Designing a minibinder against YoeB from Cruoricaptor ignavus

The starting design is a 64-residue minibinder that lays a helix and a strand against the putative mRNA interferase YoeB from Cruoricaptor ignavus. All structures and outcomes here are predictions from a structural model, plausible but untested by experiment.

Target sequence: MGQYFIEYSKRAAKDLKSLSTSSSPAIKKKIENLLEELENHPRKGIGSPERLKYYNGEIYSRTINKKDRLVYEILESEKVIIVVQFLGHYDDK

Starting design: EEEEEELLEAMAEAPEVMEELMEAMRELFPGERYRLVYFLYPVYKNGKRIVPFRIRARRERLLQ

Computed backbone of the complex, before any changes:
């Protein structure tokens, strides 16, 4: 089965760095599991994946903690997952 | 063209972004060996640019 490649935006890289230094071991493990799931089955799994249907493109969010959500876009034809952000709520405005 | 200028700006910023991502991956996945490779390209949504560029950083395990 083809695996997806995870690619990070500038914001996502910055957010991930922040989470890696400030999060509990449990949250870090959840992030590890989330990223692993994106590589294998990006539309289902932990964090209550939710399709963001008001946007063009195949965009999902998954819960990291009470305040932060993992937001990513699936480019199925390229087999790429583009991580948009890890911190805050998604706001495309 | 706007795309070309934004790409050049992204090239200037890419080393810092890669360094931050490498540090994050080291903290999150200690003991794993991997390679990060980056690409720069504009991101479009509905024909409209949403992000000036995106760094594609791939984690490839070096054990295989």

The binder's first helix runs along target Lys10, Ala13, Leu16, Lys17 and Ser20, and the following loop sets binder Phe29 against target Glu32 and Leu35. The binder's second strand hydrogen-bonds, backbone to backbone, through Ile55 to target Tyr8. Each variant is built on, and compared with, the best design so far: the incumbent.

1. In this model, changing binder glutamate 13 to tryptophan, leucine 21 to arginine, arginine 54 to isoleucine and isoleucine 55 to histidine appears to leave binding far worse. No reliable pose emerges. The edits remove a salt bridge to target Lys10 and put a charge where Leu21 meets target Tyr8 and Ala13; either could be costly.

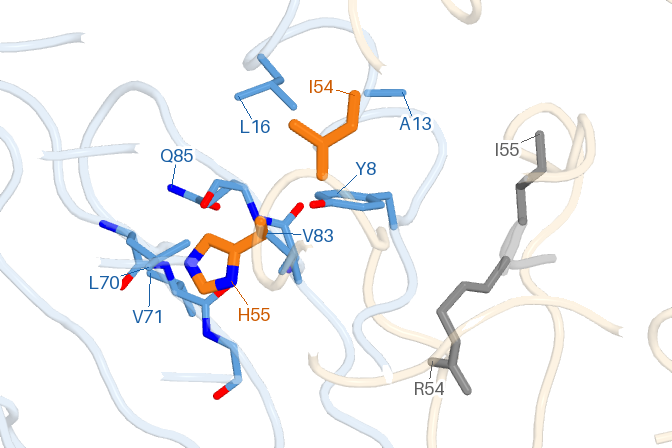
Binder arginine 54 to isoleucine and isoleucine 55 to histidine, overlaid on the incumbent's pose near target Tyr8, with old side chains gray, new ones orange and target residues blue. Here and below, any dashes link polar atoms that lie close in one sampled model; only those that persist from model to model count as bonds in the text.

2. Introduced into the binder, valine 17 to glutamate and alanine 57 to leucine give a lower predicted affinity. The variant's placement is uncertain. Glutamate may be a poor substitute for valine against the hydrocarbon stem of target Lys10, and leucine may crowd target Tyr8, where alanine fits.

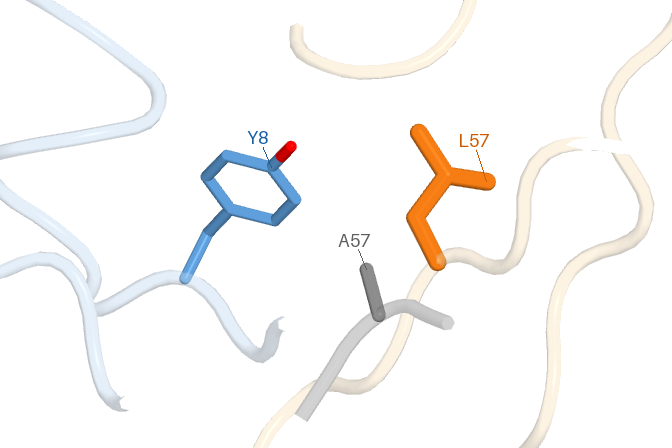
Binder alanine 57 to leucine, beside target Tyr8.

3. The edits are binder glutamate 13 to glutamine and valine 17 to aspartate, and the predicted hold is far looser. Both original residues touch target Lys10. Without a dependable pose, I can only infer that a new acid at 17 fails to replace the old salt bridge and packing.

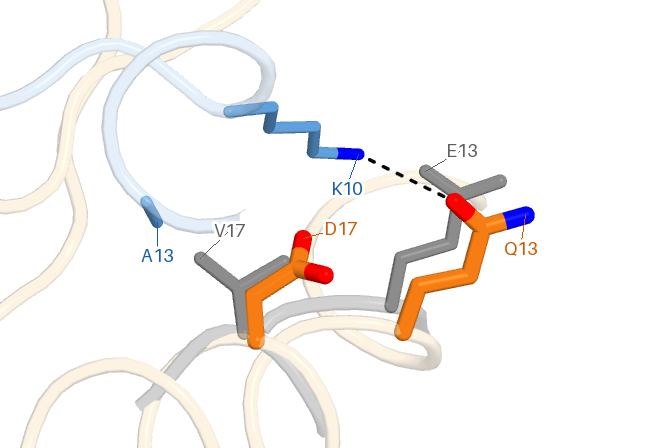
Binder valine 17 to aspartate and glutamate 13 to glutamine, near target Lys10 and Ala13.

4. The computed effect of binder leucine 21 to aspartate, glutamate 32 to arginine, lysine 45 to alanine and alanine 57 to lysine is strongly detrimental. The binder no longer docks convincingly. Arginine could relieve repulsion from target Glu32, but putting two charges beside the ring of target Tyr8 probably costs more.

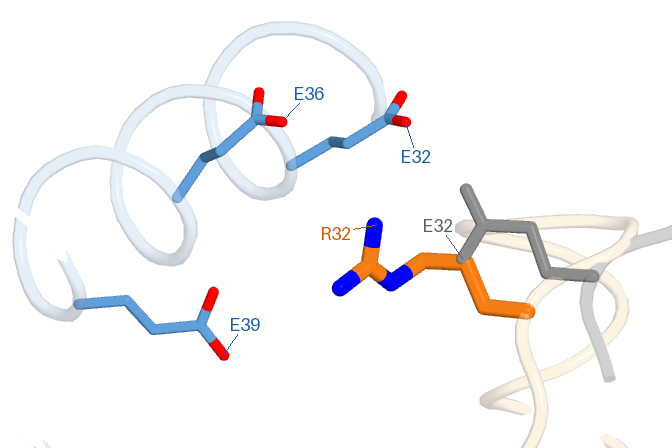
Binder glutamate 32 to arginine, overlaid on the incumbent's pose near target Glu32, Glu36 and Glu39.

5. For binder valine 17 to tryptophan, leucine 21 to glutamate, asparagine 46 to tyrosine and arginine 58 to methionine, the modelled verdict is strongly destabilizing for binding. The new contacts cannot be read reliably. Burying a charge at 21 is again a suspect, as is tryptophan's bulk beside target Lys10.

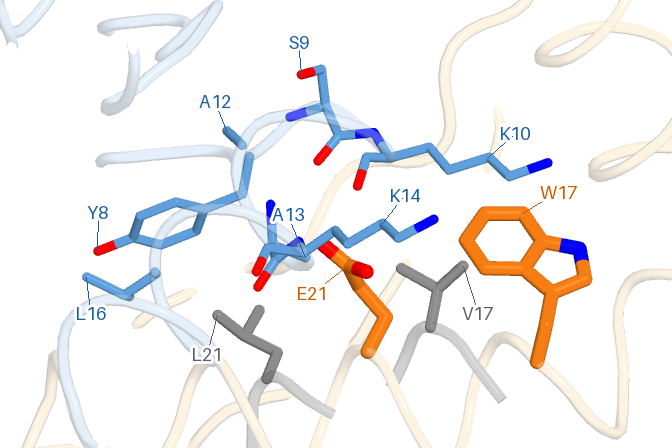
Binder leucine 21 to glutamate and valine 17 to tryptophan, overlaid on the incumbent's pose near target Tyr8, Lys10 and Ala13.

6. The variant with binder glutamate 27 to aspartate and proline 52 to aspartate is predicted to be affinity-enhancing. Asp27 stays against target Ser20 and adds a salt bridge to target Lys28. Asp52 only grazes target Lys10, though removing proline may suit the strand. Binder Lys45 loses touch with target Asn56. Both edits carry forward, their contributions unseparated.

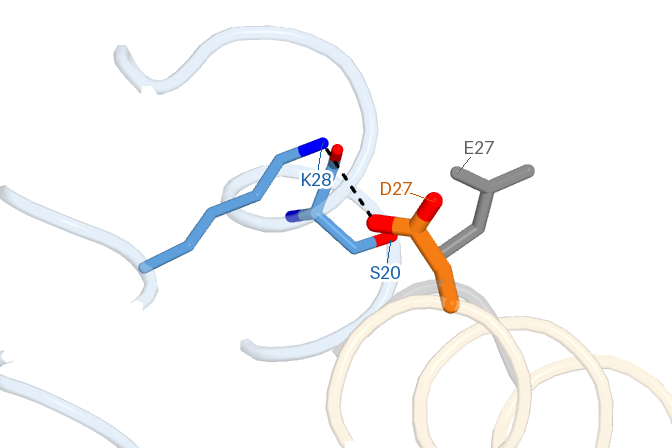
Binder glutamate 27 to aspartate, with target Ser20 and Lys28.

7. In this model, changing binder leucine 28 to proline, phenylalanine 29 to tyrosine, arginine 56 to isoleucine and arginine 61 to threonine appears to weaken binding greatly. No trustworthy pose results. Proline probably distorts the helix where Leu28 meets target Leu16 and Lys28, and isoleucine cannot keep Arg56's salt bridge to target Glu7.

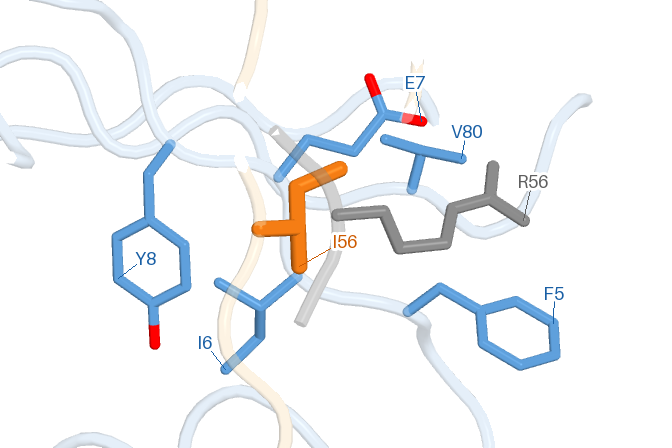
Binder arginine 56 to isoleucine, overlaid on the incumbent's pose near target Phe5 and Glu7.

8. Introduced into the binder, leucine 21 to glutamine and phenylalanine 29 to methionine give a severely compromised predicted affinity. The docking is uncertain. Even uncharged polarity may be unwelcome beside target Tyr8 and Ala13, or flexible methionine may cover target Leu35 less well than a ring does.

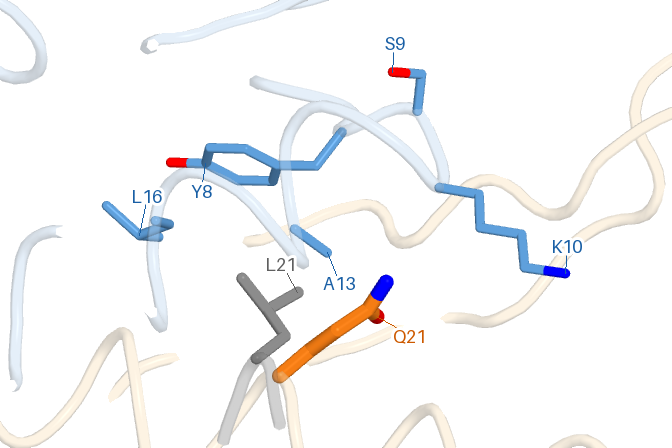
Binder leucine 21 to glutamine, among target Tyr8, Ala13 and Leu16.

9. The edits are binder arginine 56 to asparagine and alanine 57 to glutamate, and the modelled hold is looser. The salt bridge from 56 to target Glu7 becomes a hydrogen bond, and contact with target Phe5 goes. Glu57 keeps the backbone bond to target Ile6 and hydrogen-bonds to target Tyr8, but target Glu39 probably repels it. Binder Val17 and Arg54 also lose packing.

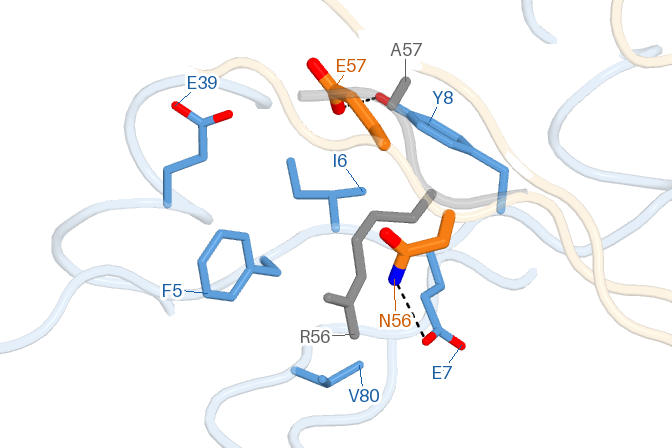
Binder arginine 56 to asparagine and alanine 57 to glutamate, with target Glu7, Tyr8 and Glu39.

10. The predicted effect of binder phenylalanine 29 to asparagine and arginine 54 to leucine is very unfavorable. No clear binding mode remains. Small, polar asparagine probably cannot replace the ring against target Glu32 and Leu35, and leucine gives up the salt bridge that Arg54 now makes with target Glu7.

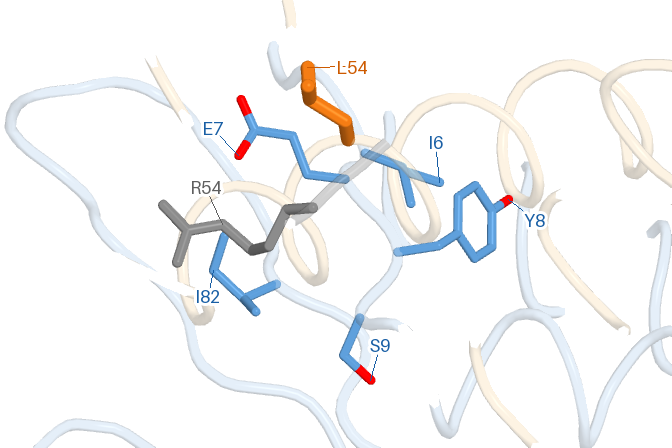
Binder arginine 54 to leucine, overlaid on the incumbent's pose near target Glu7 and Ile82.

11. For binder glutamate 1 to methionine and methionine 25 to leucine, the computed verdict is stabilizing for binding. Met25 only brushes target Tyr8 and Leu16, whereas Leu25 rests against the latter. Binder Glu13 also gains packing with target Lys10. Position 1 makes no lasting contact either way, so the visible gains lie in the helix, though neither edit is tested alone. Both join the incumbent.

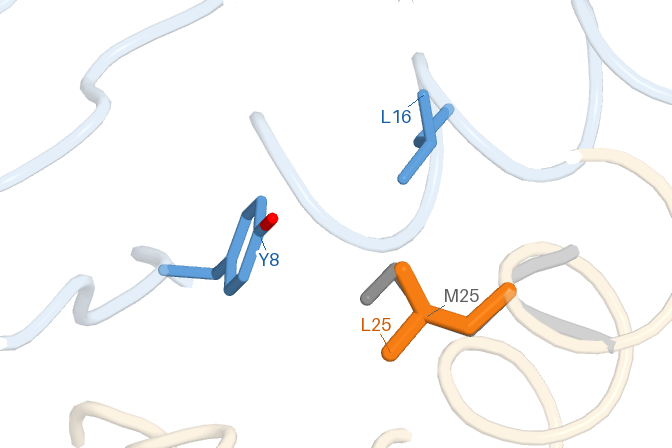
Binder methionine 25 to leucine, with target Tyr8 and Leu16.

12. The variant with binder valine 17 to alanine and arginine 54 to threonine is predicted to be affinity-lowering. Ala17 loses target Lys10 and scarcely reaches target Ala13. Nearby, binder Glu13 loses packing and binder Glu20 its salt bridge to target Lys14. Thr54 trades a salt bridge with target Glu7 for a hydrogen bond and packing, and binder Phe39 also meets that glutamate, apparently without offsetting the losses.

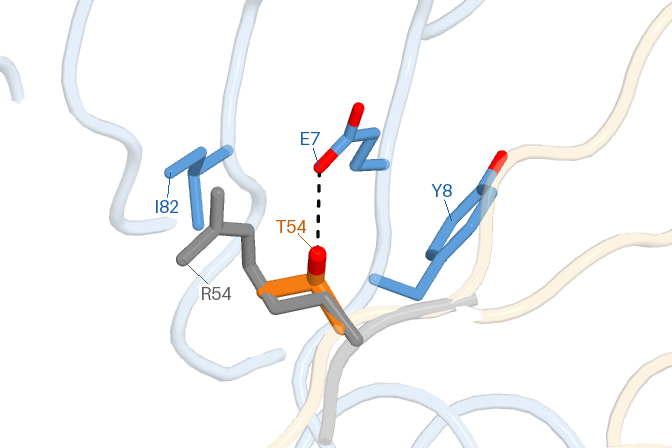
Binder arginine 54 to threonine, with target Glu7, Tyr8 and Ile82.

13. In this model, changing binder leucine 28 to isoleucine, phenylalanine 29 to glutamate, phenylalanine 53 to leucine and arginine 54 to tyrosine appears to leave binding much poorer. Four contacting residues change and the pose becomes unreliable. One plausible problem is an acid replacing the ring beside target Glu32.

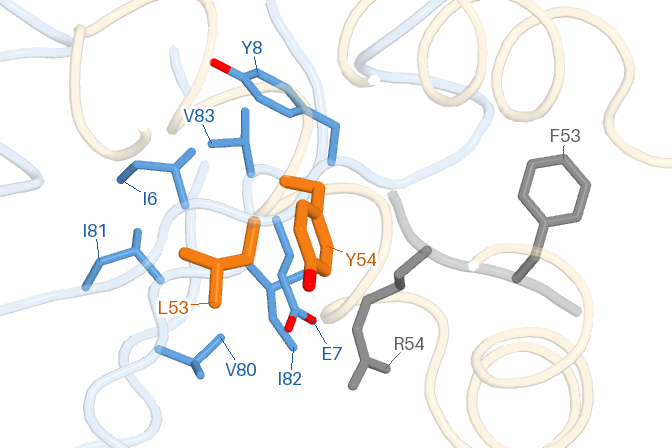
Binder arginine 54 to tyrosine and phenylalanine 53 to leucine, overlaid on the incumbent's pose near target Glu7 and Ile82.

14. Introduced into the binder, leucine 21 to lysine and arginine 58 to glutamate give a far lower expected affinity. The model cannot place the variant securely. Arg58 only skims target Phe5, so I suspect mainly the charge brought against target Tyr8 and Ala13.

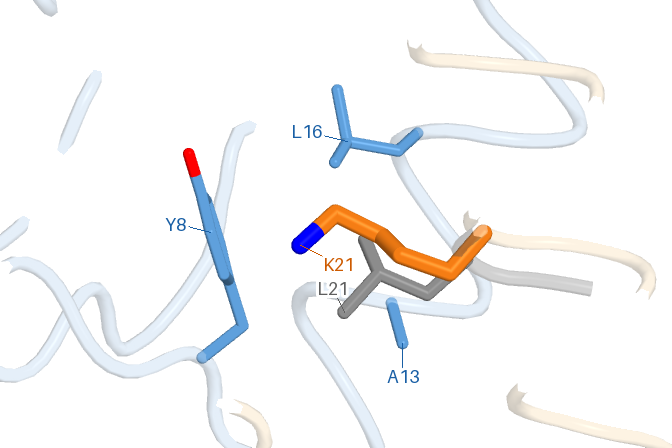
Binder leucine 21 to lysine, among target Tyr8, Ala13 and Leu16.

15. The edits are binder alanine 24 to methionine and arginine 54 to valine, and the predicted hold is much looser. Met24 adds target Ser20 to its contacts while binder Asp27 loses it, and the salt bridge to target Lys17 shifts from binder Glu23 to Glu20, suggesting crowding. Val54 touches target Glu7 but loses both the salt bridge and contact with target Ile82.

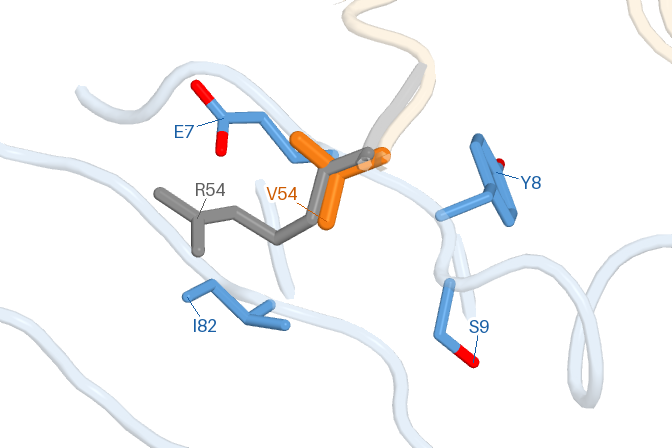
Binder arginine 54 to valine, with target Glu7 and Ile82.

16. The computed effect of binder glutamate 20 to leucine, glutamate 32 to histidine, valine 43 to alanine and arginine 54 to threonine on binding is favorable. Leu20 exchanges a salt bridge for packing along target Lys14 and Lys17. His32 gains a hydrogen bond to target Glu32, and Ala43 makes no lasting contact. Thr54 hydrogen-bonds to target Glu7 and lies against target Tyr8 and Ile82, while binder Phe39 and Arg61 gain packing. Threonine also appears in the weaker variant 12, so it cannot simply take the credit. All four edits are kept.

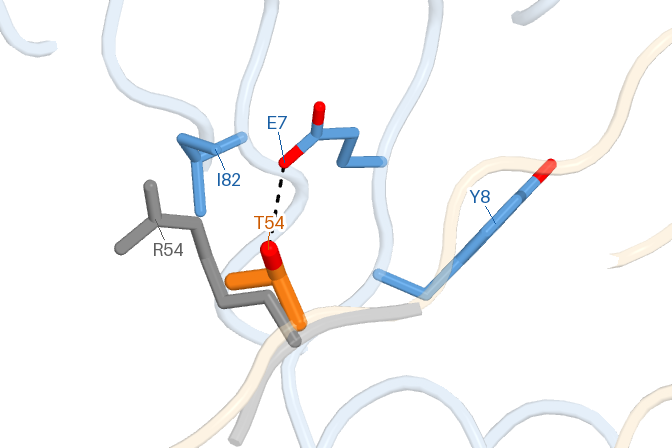
Binder arginine 54 to threonine, beside target Glu7, Tyr8 and Ile82.

The best design is variant 16, which includes the edits of variants 6 and 11 and is predicted to bind far better than the start.

Final design: MEEEEELLEAMAEAPEVMELLMEALRDLFPGHRYRLVYFLYPAYKNGKRIVDFTIRARRERLLQ

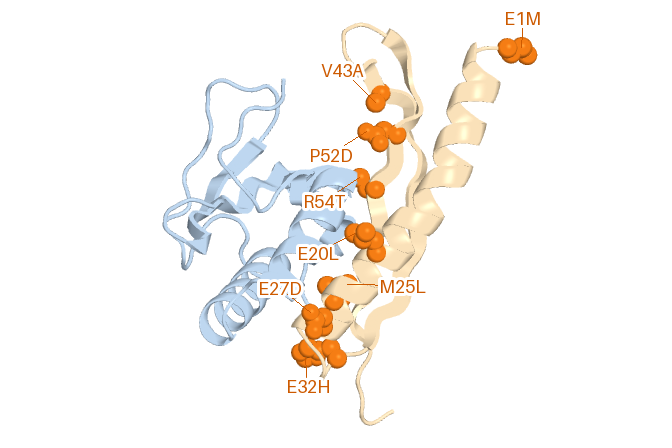
The final complex, with the target pale blue, the binder pale orange and side chains that differ from the start as orange spheres.

The predictions favor a nonpolar helix face: binder Val17 against target Lys10, binder Leu21 against target Tyr8 and Ala13, and binder Ala24, Leu25 and Leu28 around target Leu16. Binder Phe29 extends this onto target Ile31 and Leu35, and binder Leu20 covers the target's lysine stems. At the edges, they favor acids at binder 13, 23 and 27 and a hydrogen-bonding residue at 32, although Asp27's salt bridge is absent from the final model.

Along the strand, the favored design pairs the backbones of binder Ile55 and a small Ala57 with target Tyr8 and Ile6. Binder Arg56 and Arg59 meet target Glu7 and Glu39, and binder 54 offers Glu7 a polar partner, threonine or arginine.

The predictions argue against polar or charged residues at binder 21, replacing Val17 or Phe29, extra bulk at 24 or 57, proline in the helix, and acids facing target Glu32 or Glu39. Every variant combines edits, so these preferences remain inferences.